# Nanobody Design Review: A DUF4440 Domain-Containing Protein from Aspergillaceae

Target, a DUF4440 domain-containing protein from Aspergillaceae: MEITEIRTCETKAWNALTQSGEALIPLLAKDCVMVFQGGMMLANESLLQVLSSDAFQPWSKYTITNDQVLPIDSNGSCALIVYKVSAERGKGDGEENVVFTALCSSIWRSYESNMGLKNWEMVSHQQTPV

Starting nanobody, numbered, like the target, sequentially from its first residue: QVQLVESGGGLVQPGGSLRLSCAASGINGFINIMGWYRQAPGKQRELVARSASDGTTEYADSVKGRFTISRDNDKSTVYLQMNSLKPEDTAVYYCNINAFDFDRQRFIESWGQGTQVTVSS

All structures and binding effects described here are computed predictions; none has been measured.

## Round 1: Asn98Val and Phe100Val

If we introduce Asn98Val and Phe100Val, what we will see is much looser predicted binding. Both residues sit in the third CDR loop. In the starting design, Asn98 rests on the target's Met40, while the binder's Phe100 covers Phe36, Leu42 and Val50. The double variant has no reliable modelled placement, so its new contacts can't be read. Valine is smaller than phenylalanine and probably covers this greasy patch less well, but the two swaps are not separated. The starting design stays the reference.

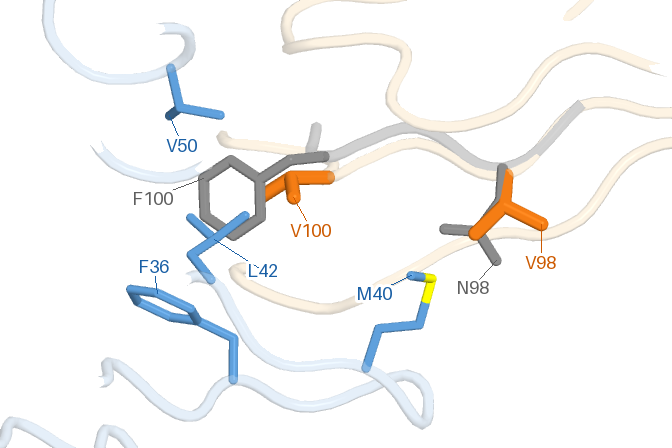
Asn98Val and Phe100Val, with the old side chains in gray, the new ones in orange and the target's Phe36, Met40, Leu42 and Val50 in blue. In every panel, a dashed line is a polar contact in that particular model; only those that persist from model to model count as bonds in the text.

## Round 2: Asn98Leu and Phe102Tyr

Binding to the target after Asn98Leu and Phe102Tyr: greatly reduced, by prediction. Phe102, also in the third CDR loop, packs against the target's Val50, Ser53, Ala55 and Phe56, and its backbone hydrogen-bonds to Arg89. Asn98 touches Met40. Tyrosine keeps the aromatic ring but adds a polar hydroxyl, which may sit poorly against such a largely nonpolar surface. Leucine at 98 could equally be at fault. The reference is unchanged.

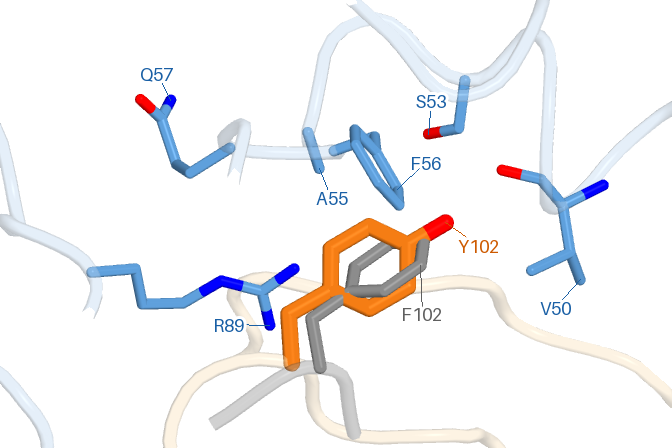
Phe102Tyr beside the target's Val50, Ser53, Ala55, Phe56, Gln57 and Arg89.

## Round 3: Phe30Val and Phe102His

One would expect the Phe30Val and Phe102His variant, compared with the reference, to bind the target far more weakly. Phe30, in the first CDR loop, lies against the target's Gln49 and Val50; Phe102 holds the Val50, Ser53, Ala55 and Phe56 surface. Both swaps remove a phenylalanine, and histidine is the more polar replacement, so lost hydrophobic contact is a plausible cause. The share owed to each is unknown. Neither swap is kept.

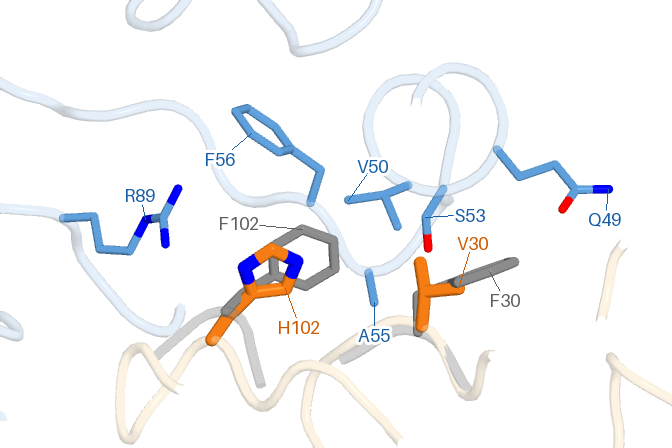
Phe30Val and Phe102His near the target's Gln49, Val50, Ser53, Ala55, Phe56 and Arg89.

## Round 4: Ser53Tyr, Phe102Val and Phe107Ile

If we introduce Ser53Tyr, Phe102Val and Phe107Ile, what we will see is much looser predicted binding. The binder's Ser53, in the second CDR loop, hydrogen-bonds to the target's Gln49 through both backbone and side chain. Phe107, late in the third loop, packs on Phe36, Gly38, Met40, Met41 and Leu42, and pairs backbone to backbone with Gln37. Tyrosine is much bulkier than serine and may not fit in its place. With Phe102 altered too, the cause stays open, and the reference holds.

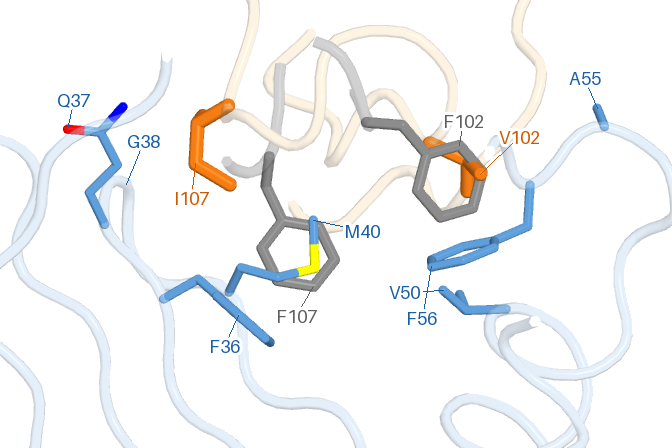
Phe102Val and Phe107Ile, with the target's Phe36, Gln37, Gly38, Met40, Val50, Ala55 and Phe56.

## Round 5: Phe102Ile and Phe107Asn

Binding to the target after Phe102Ile and Phe107Asn: greatly reduced, by prediction. The contacts at stake are Phe102 on the target's Val50, Ser53, Ala55 and Phe56, and Phe107 on the strand residues around Met40. Asparagine is polar and likely a poor substitute for a side chain surrounded by Phe36, Met40, Met41 and Leu42. Isoleucine at 102 remains nonpolar but loses the ring. The pair can't be untangled, and the reference stays put.

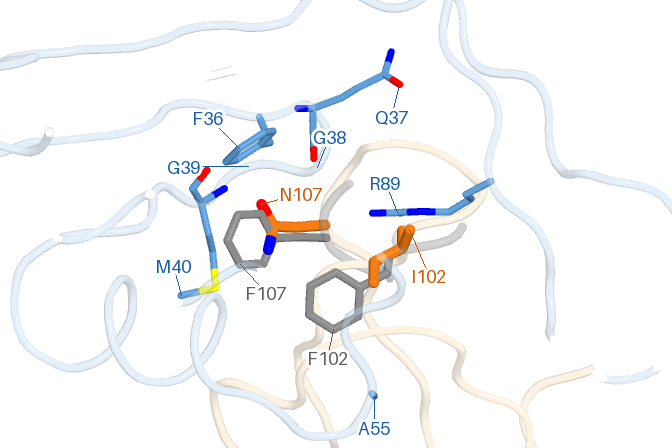
Phe102Ile and Phe107Asn near the target's Phe36, Gln37, Gly38, Gly39, Met40, Ala55 and Arg89.

## Round 6: Asn32Leu and Arg106Glu

One would expect the Asn32Leu and Arg106Glu variant, compared with the reference, to bind the target more tightly. Asn32, in the first CDR loop, only grazes the target's Ser46. Leu32 makes light contact with Met40, Leu42, Ser46 and Val50, a mostly nonpolar neighborhood that should suit it better. In the third loop, residue 106 rests on Gln37 before and after, so the contacts don't show what the charge reversal contributes. Both swaps carry forward together in the new reference.

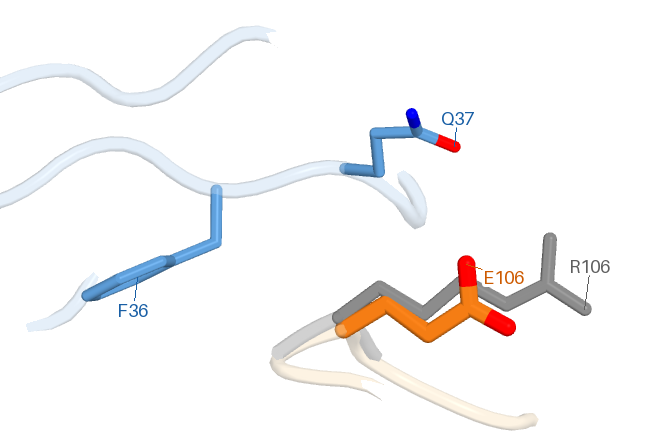
Arg106Glu beside the target's Phe36 and Gln37.

## Round 7: Asn28Ser and Gln105Val

If we introduce Asn28Ser and Gln105Val, what we will see is steady predicted binding. Asn28, near the first CDR loop, has only loose contact with the target's Ala55 and Gln57, and Ser28 has no steady contact at all. Gln105, in the third loop, packs on Trp59 and the target's Phe100; Val105 keeps both and adds Phe36. Leu32 also settles onto Leu42. Valine's nonpolar character seems compatible with these aromatic neighbors, yet the added contacts bring no clear net gain. The reference remains as it was.

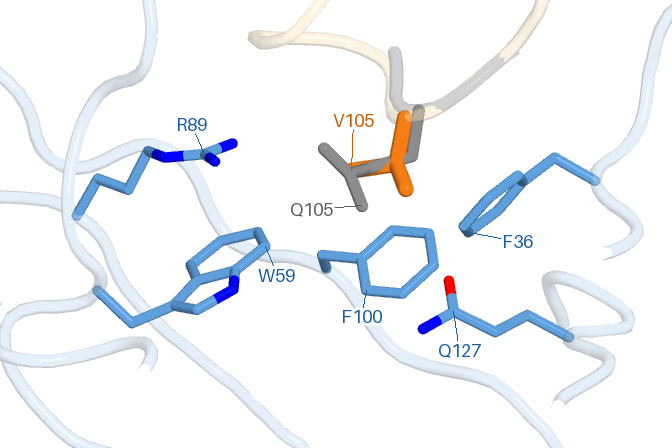
Gln105Val near the target's Phe36, Trp59, Arg89, Phe100 and Gln127.

## Round 8: Phe107Ile

Binding to the target after Phe107Ile: improved, by prediction. This swap stands alone, so the gain belongs to it in this background. Ile107 keeps the backbone pairing with the target's Gln37 and the packing on Met40 and Leu42, but gives up Phe36, Gly38 and Met41. Leu32 now packs on Met40 and Leu42, while Asn98 lets go of Met40. Perhaps the smaller side chain makes room for Leu32. Ile107 joins Leu32 and Glu106 in the reference.

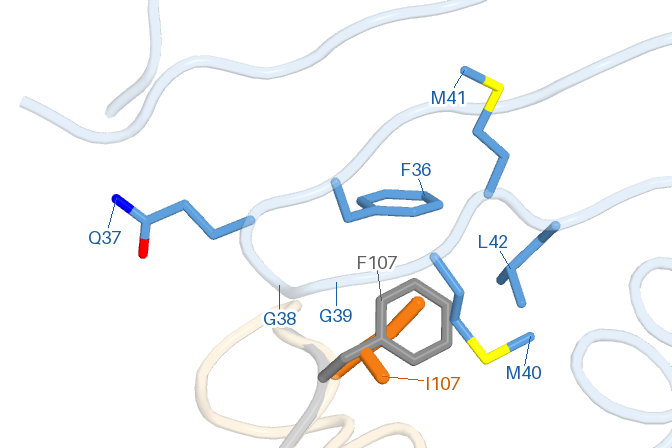
Phe107Ile against the target's Phe36, Gln37, Gly38, Gly39, Met40, Met41 and Leu42.

## Round 9: Leu32Gly, Ser53His and Arg104Leu

One would expect the Leu32Gly, Ser53His and Arg104Leu variant, compared with the reference, to bind the target far more weakly. Leu32 packs on the target's Met40 and Leu42, and the binder's Ser53 hydrogen-bonds to Gln49. Arg104, in the third CDR loop, only skims the target's Phe100. Glycine has no side chain to replace leucine's packing, which may explain part of the loss. The other two swaps could also contribute. None is adopted.

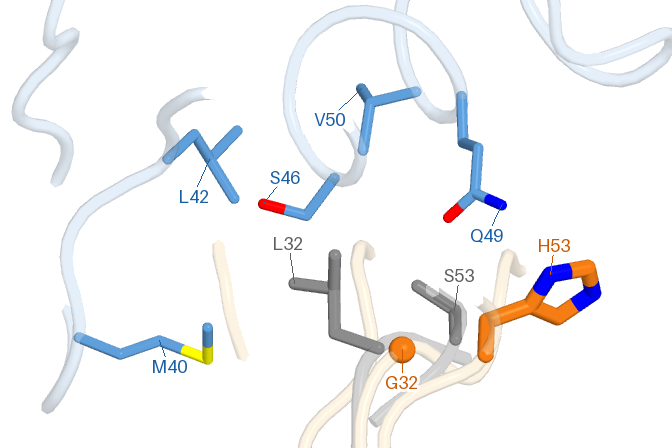
Leu32Gly and Ser53His near the target's Met40, Leu42, Ser46, Gln49 and Val50.

## Round 10: Phe102Arg and Arg104Tyr

If we introduce Phe102Arg and Arg104Tyr, what we will see is much looser predicted binding. Phe102 is still packed on the target's Val50, Ser53, Ala55 and Phe56, with its backbone hydrogen-bonded to Arg89. Arginine puts a positive charge where a nonpolar ring had been, a likely mismatch. Arg104 has little contact to lose, but this pairing doesn't show how Tyr104 would fare alone. The reference is retained.

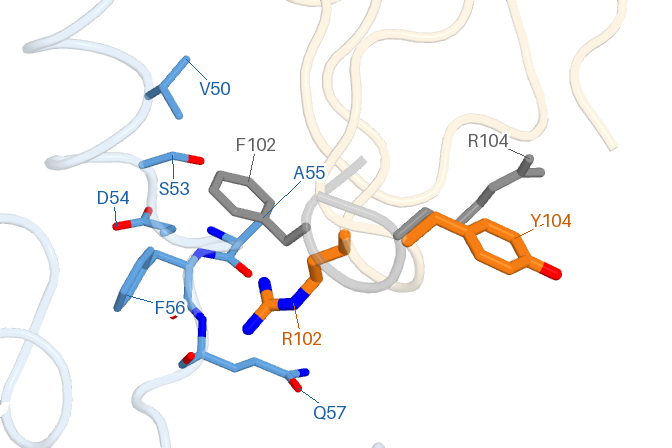
Phe102Arg and Arg104Tyr near the target's Val50, Ser53, Asp54, Ala55, Phe56 and Gln57.

## Round 11: Phe100Val, Gln105Asp and Glu106Ser

Binding to the target after Phe100Val, Gln105Asp and Glu106Ser: greatly reduced, by prediction. The binder's Phe100 packs on Phe36, Leu42 and Val50. Gln105 contacts Trp59 and the target's Phe100 and hydrogen-bonds to Gln127, while Glu106 lies on Gln37. As in round 1, valine offers less surface than phenylalanine, a reasonable suspect. The changes at 105 and 106 keep that from being certain. The reference does not move.

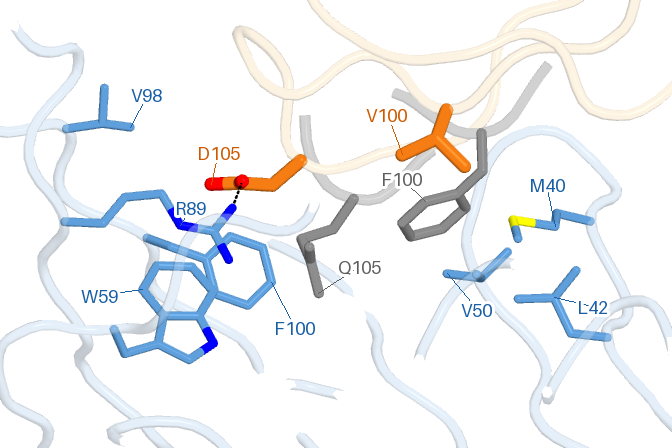
Phe100Val and Gln105Asp near the target's Met40, Leu42, Val50, Trp59, Arg89, Val98 and Phe100.

## Round 12: Phe30Gly

One would expect the Phe30Gly variant, compared with the reference, to bind the target far more weakly. With only one swap made, the predicted loss is tied directly to position 30. Phe30 packs on the target's Gln49, Val50 and Ser53. Glycine has no side chain with which to make those contacts, and probably leaves this edge of the interface uncovered. Phe30 stays in the reference.

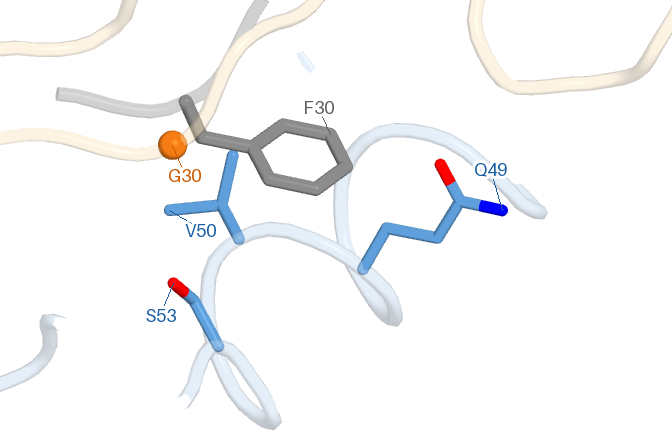
Phe30Gly beside the target's Gln49, Val50 and Ser53.

## Round 13: Leu32Lys and Phe102Asn

If we introduce Leu32Lys and Phe102Asn, what we will see is much looser predicted binding. Leu32 packs on the target's Met40 and Leu42; Phe102 packs on Val50, Ser53, Ala55 and Phe56. Each swap replaces a nonpolar side chain with a charged or polar one on a largely nonpolar surface, which likely costs contact. Which swap costs more can't be told. The reference carries on unchanged.

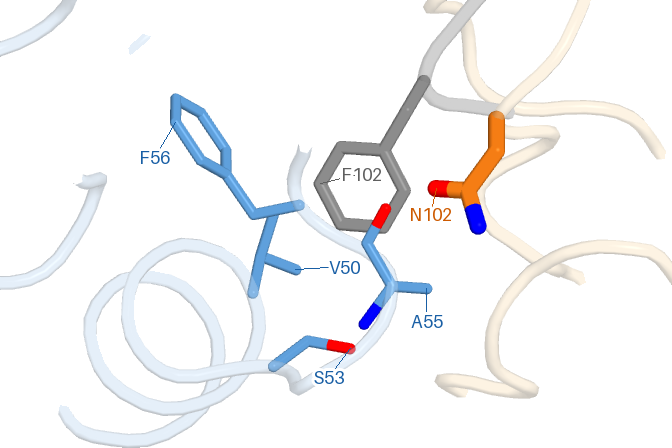
Phe102Asn near the target's Val50, Ser53, Ala55 and Phe56.

## Round 14: Asp103Gly, Arg104Tyr and Glu106Asp

Binding to the target after Asp103Gly, Arg104Tyr and Glu106Asp: improved, by prediction. Asp103 gives up a salt bridge with the target's Lys91, and the backbone of Gly103 hydrogen-bonds to Arg89 instead. Tyr104 packs on the target's Phe100 and Pro129, where Arg104 had little hold. Asp106 packs on Phe36, Gln37, Phe100 and Pro129, and its side chain hydrogen-bonds to Gln127 and to the backbone of Gln37.

The whole pose shifts as well. Phe30 gains Leu42 and Ser46, and Asn98 regains Met40, while Leu32 loses Met40 and the binder's Ser53 loses its hydrogen bonds to Gln49. Tyrosine's aromatic ring plausibly suits its new neighbors, but the three swaps share the credit. All three enter the reference.

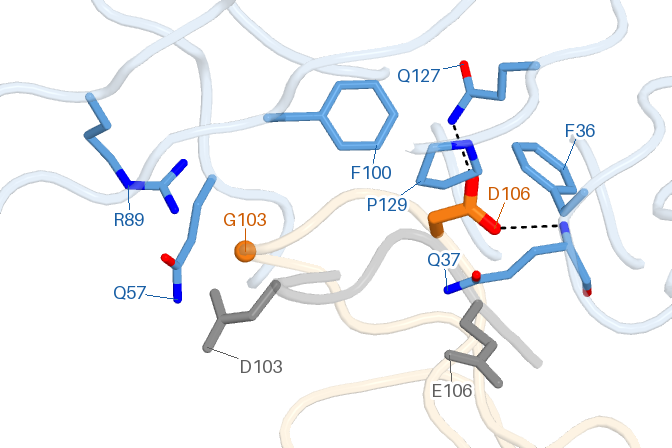
Asp103Gly and Glu106Asp near the target's Phe36, Gln37, Gln57, Arg89, Phe100, Gln127 and Pro129.

## Round 15: Phe102Ile and Tyr104Phe

One would expect the Phe102Ile and Tyr104Phe variant, compared with the reference, to bind the target far more weakly. Phe102 still packs on the target's Val50, Ser53, Ala55 and Phe56, and now pairs backbone to backbone with Gln57. Tyr104 packs on the target's Phe100 and Pro129. Phenylalanine keeps the ring at 104, so the loss of the ring at 102 is the likelier culprit, though this isn't isolated. Both positions keep their reference residues.

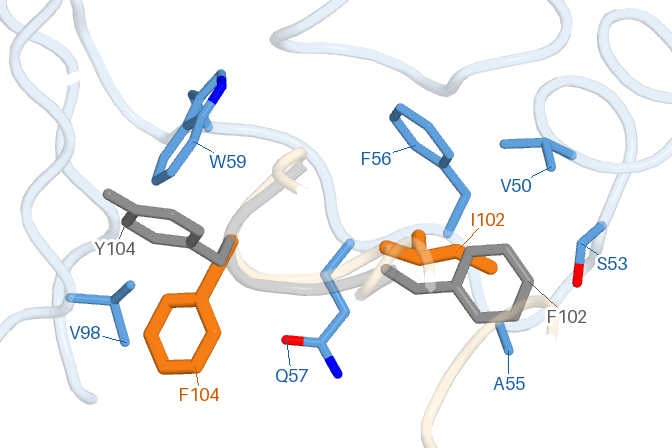
Phe102Ile and Tyr104Phe near the target's Val50, Ser53, Ala55, Phe56, Gln57, Trp59 and Val98.

## Round 16: Phe100Ile and Gly103Tyr

If we introduce Phe100Ile and Gly103Tyr, what we will see is much looser predicted binding. The binder's Phe100 now reaches Phe36, Leu42, Val50 and Phe56, and the backbone of Gly103 hydrogen-bonds to Arg89. Tyrosine is far larger than glycine and may crowd that spot. Isoleucine, lacking the aromatic ring, may also fall short, and the two effects can't be split. The reference stands.

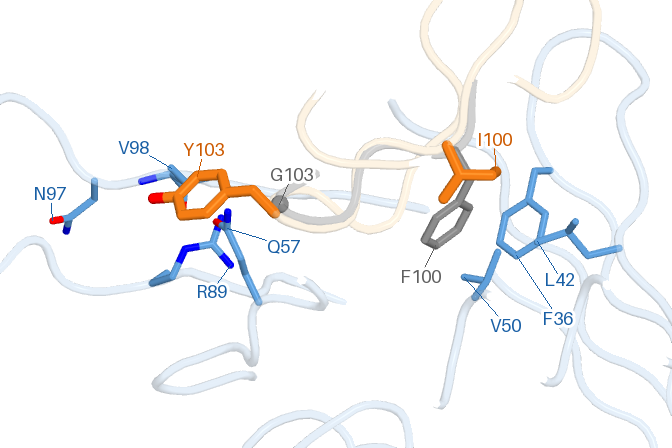
Phe100Ile and Gly103Tyr near the target's Phe36, Leu42, Val50, Gln57, Arg89, Asn97 and Val98.

## The Best Design

The round 14 design finishes as the best, with predicted binding far stronger than the start's. It carries Asn32Leu, Asp103Gly, Arg104Tyr, Arg106Asp and Phe107Ile. Confidence in its modelled interface is moderate.

Final nanobody: QVQLVESGGGLVQPGGSLRLSCAASGINGFILIMGWYRQAPGKQRELVARSASDGTTEYADSVKGRFTISRDNDKSTVYLQMNSLKPEDTAVYYCNINAFDFGYQDIIESWGQGTQVTVSS

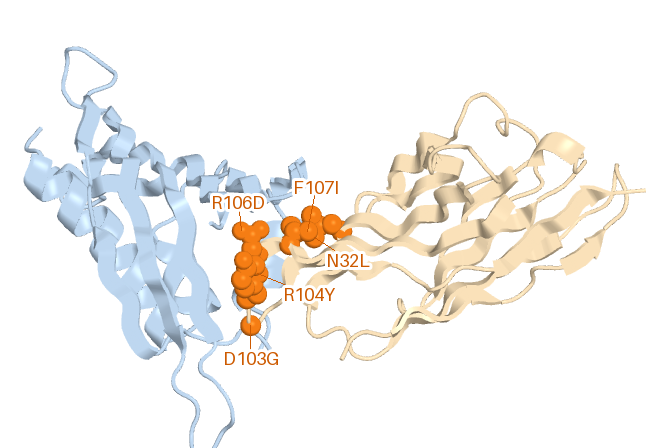
The whole final complex, with the target in pale blue, the binder in pale orange and the side chains that differ from the start as orange spheres.

## What This Target Wants from a Binder

The predictions favor a binder that covers a nonpolar surface with aromatic side chains from two loops. Phe30 has the clearest support, since glycine there is costly on its own. Phe100 and Phe102 sit over the target's Val50 and Phe56, and every replacement tried at either one coincides with a large predicted loss. Those swaps always had partners, so keeping both phenylalanines is a strong suggestion, not a proven need.

Bigger is not always better. At 107, isoleucine alone outperforms phenylalanine in the predictions while keeping the backbone link to Gln37. At 32, leucine is the favored choice near Met40 and Leu42; glycine and lysine both appear in losing combinations.

At the end of the third loop, the predictions favor Gly103, Tyr104 and Asp106 as a set, joining aromatic packing to hydrogen bonds with Gln37 and Gln127. Their separate worth is untested. Position 105 seems more tolerant: valine holds steady, though aspartate appears in a losing set.

It seems wise to avoid polar or charged side chains at 102, and to be wary of bulk at 53 and 103 and of valine or leucine at 98, though none of these was tested alone.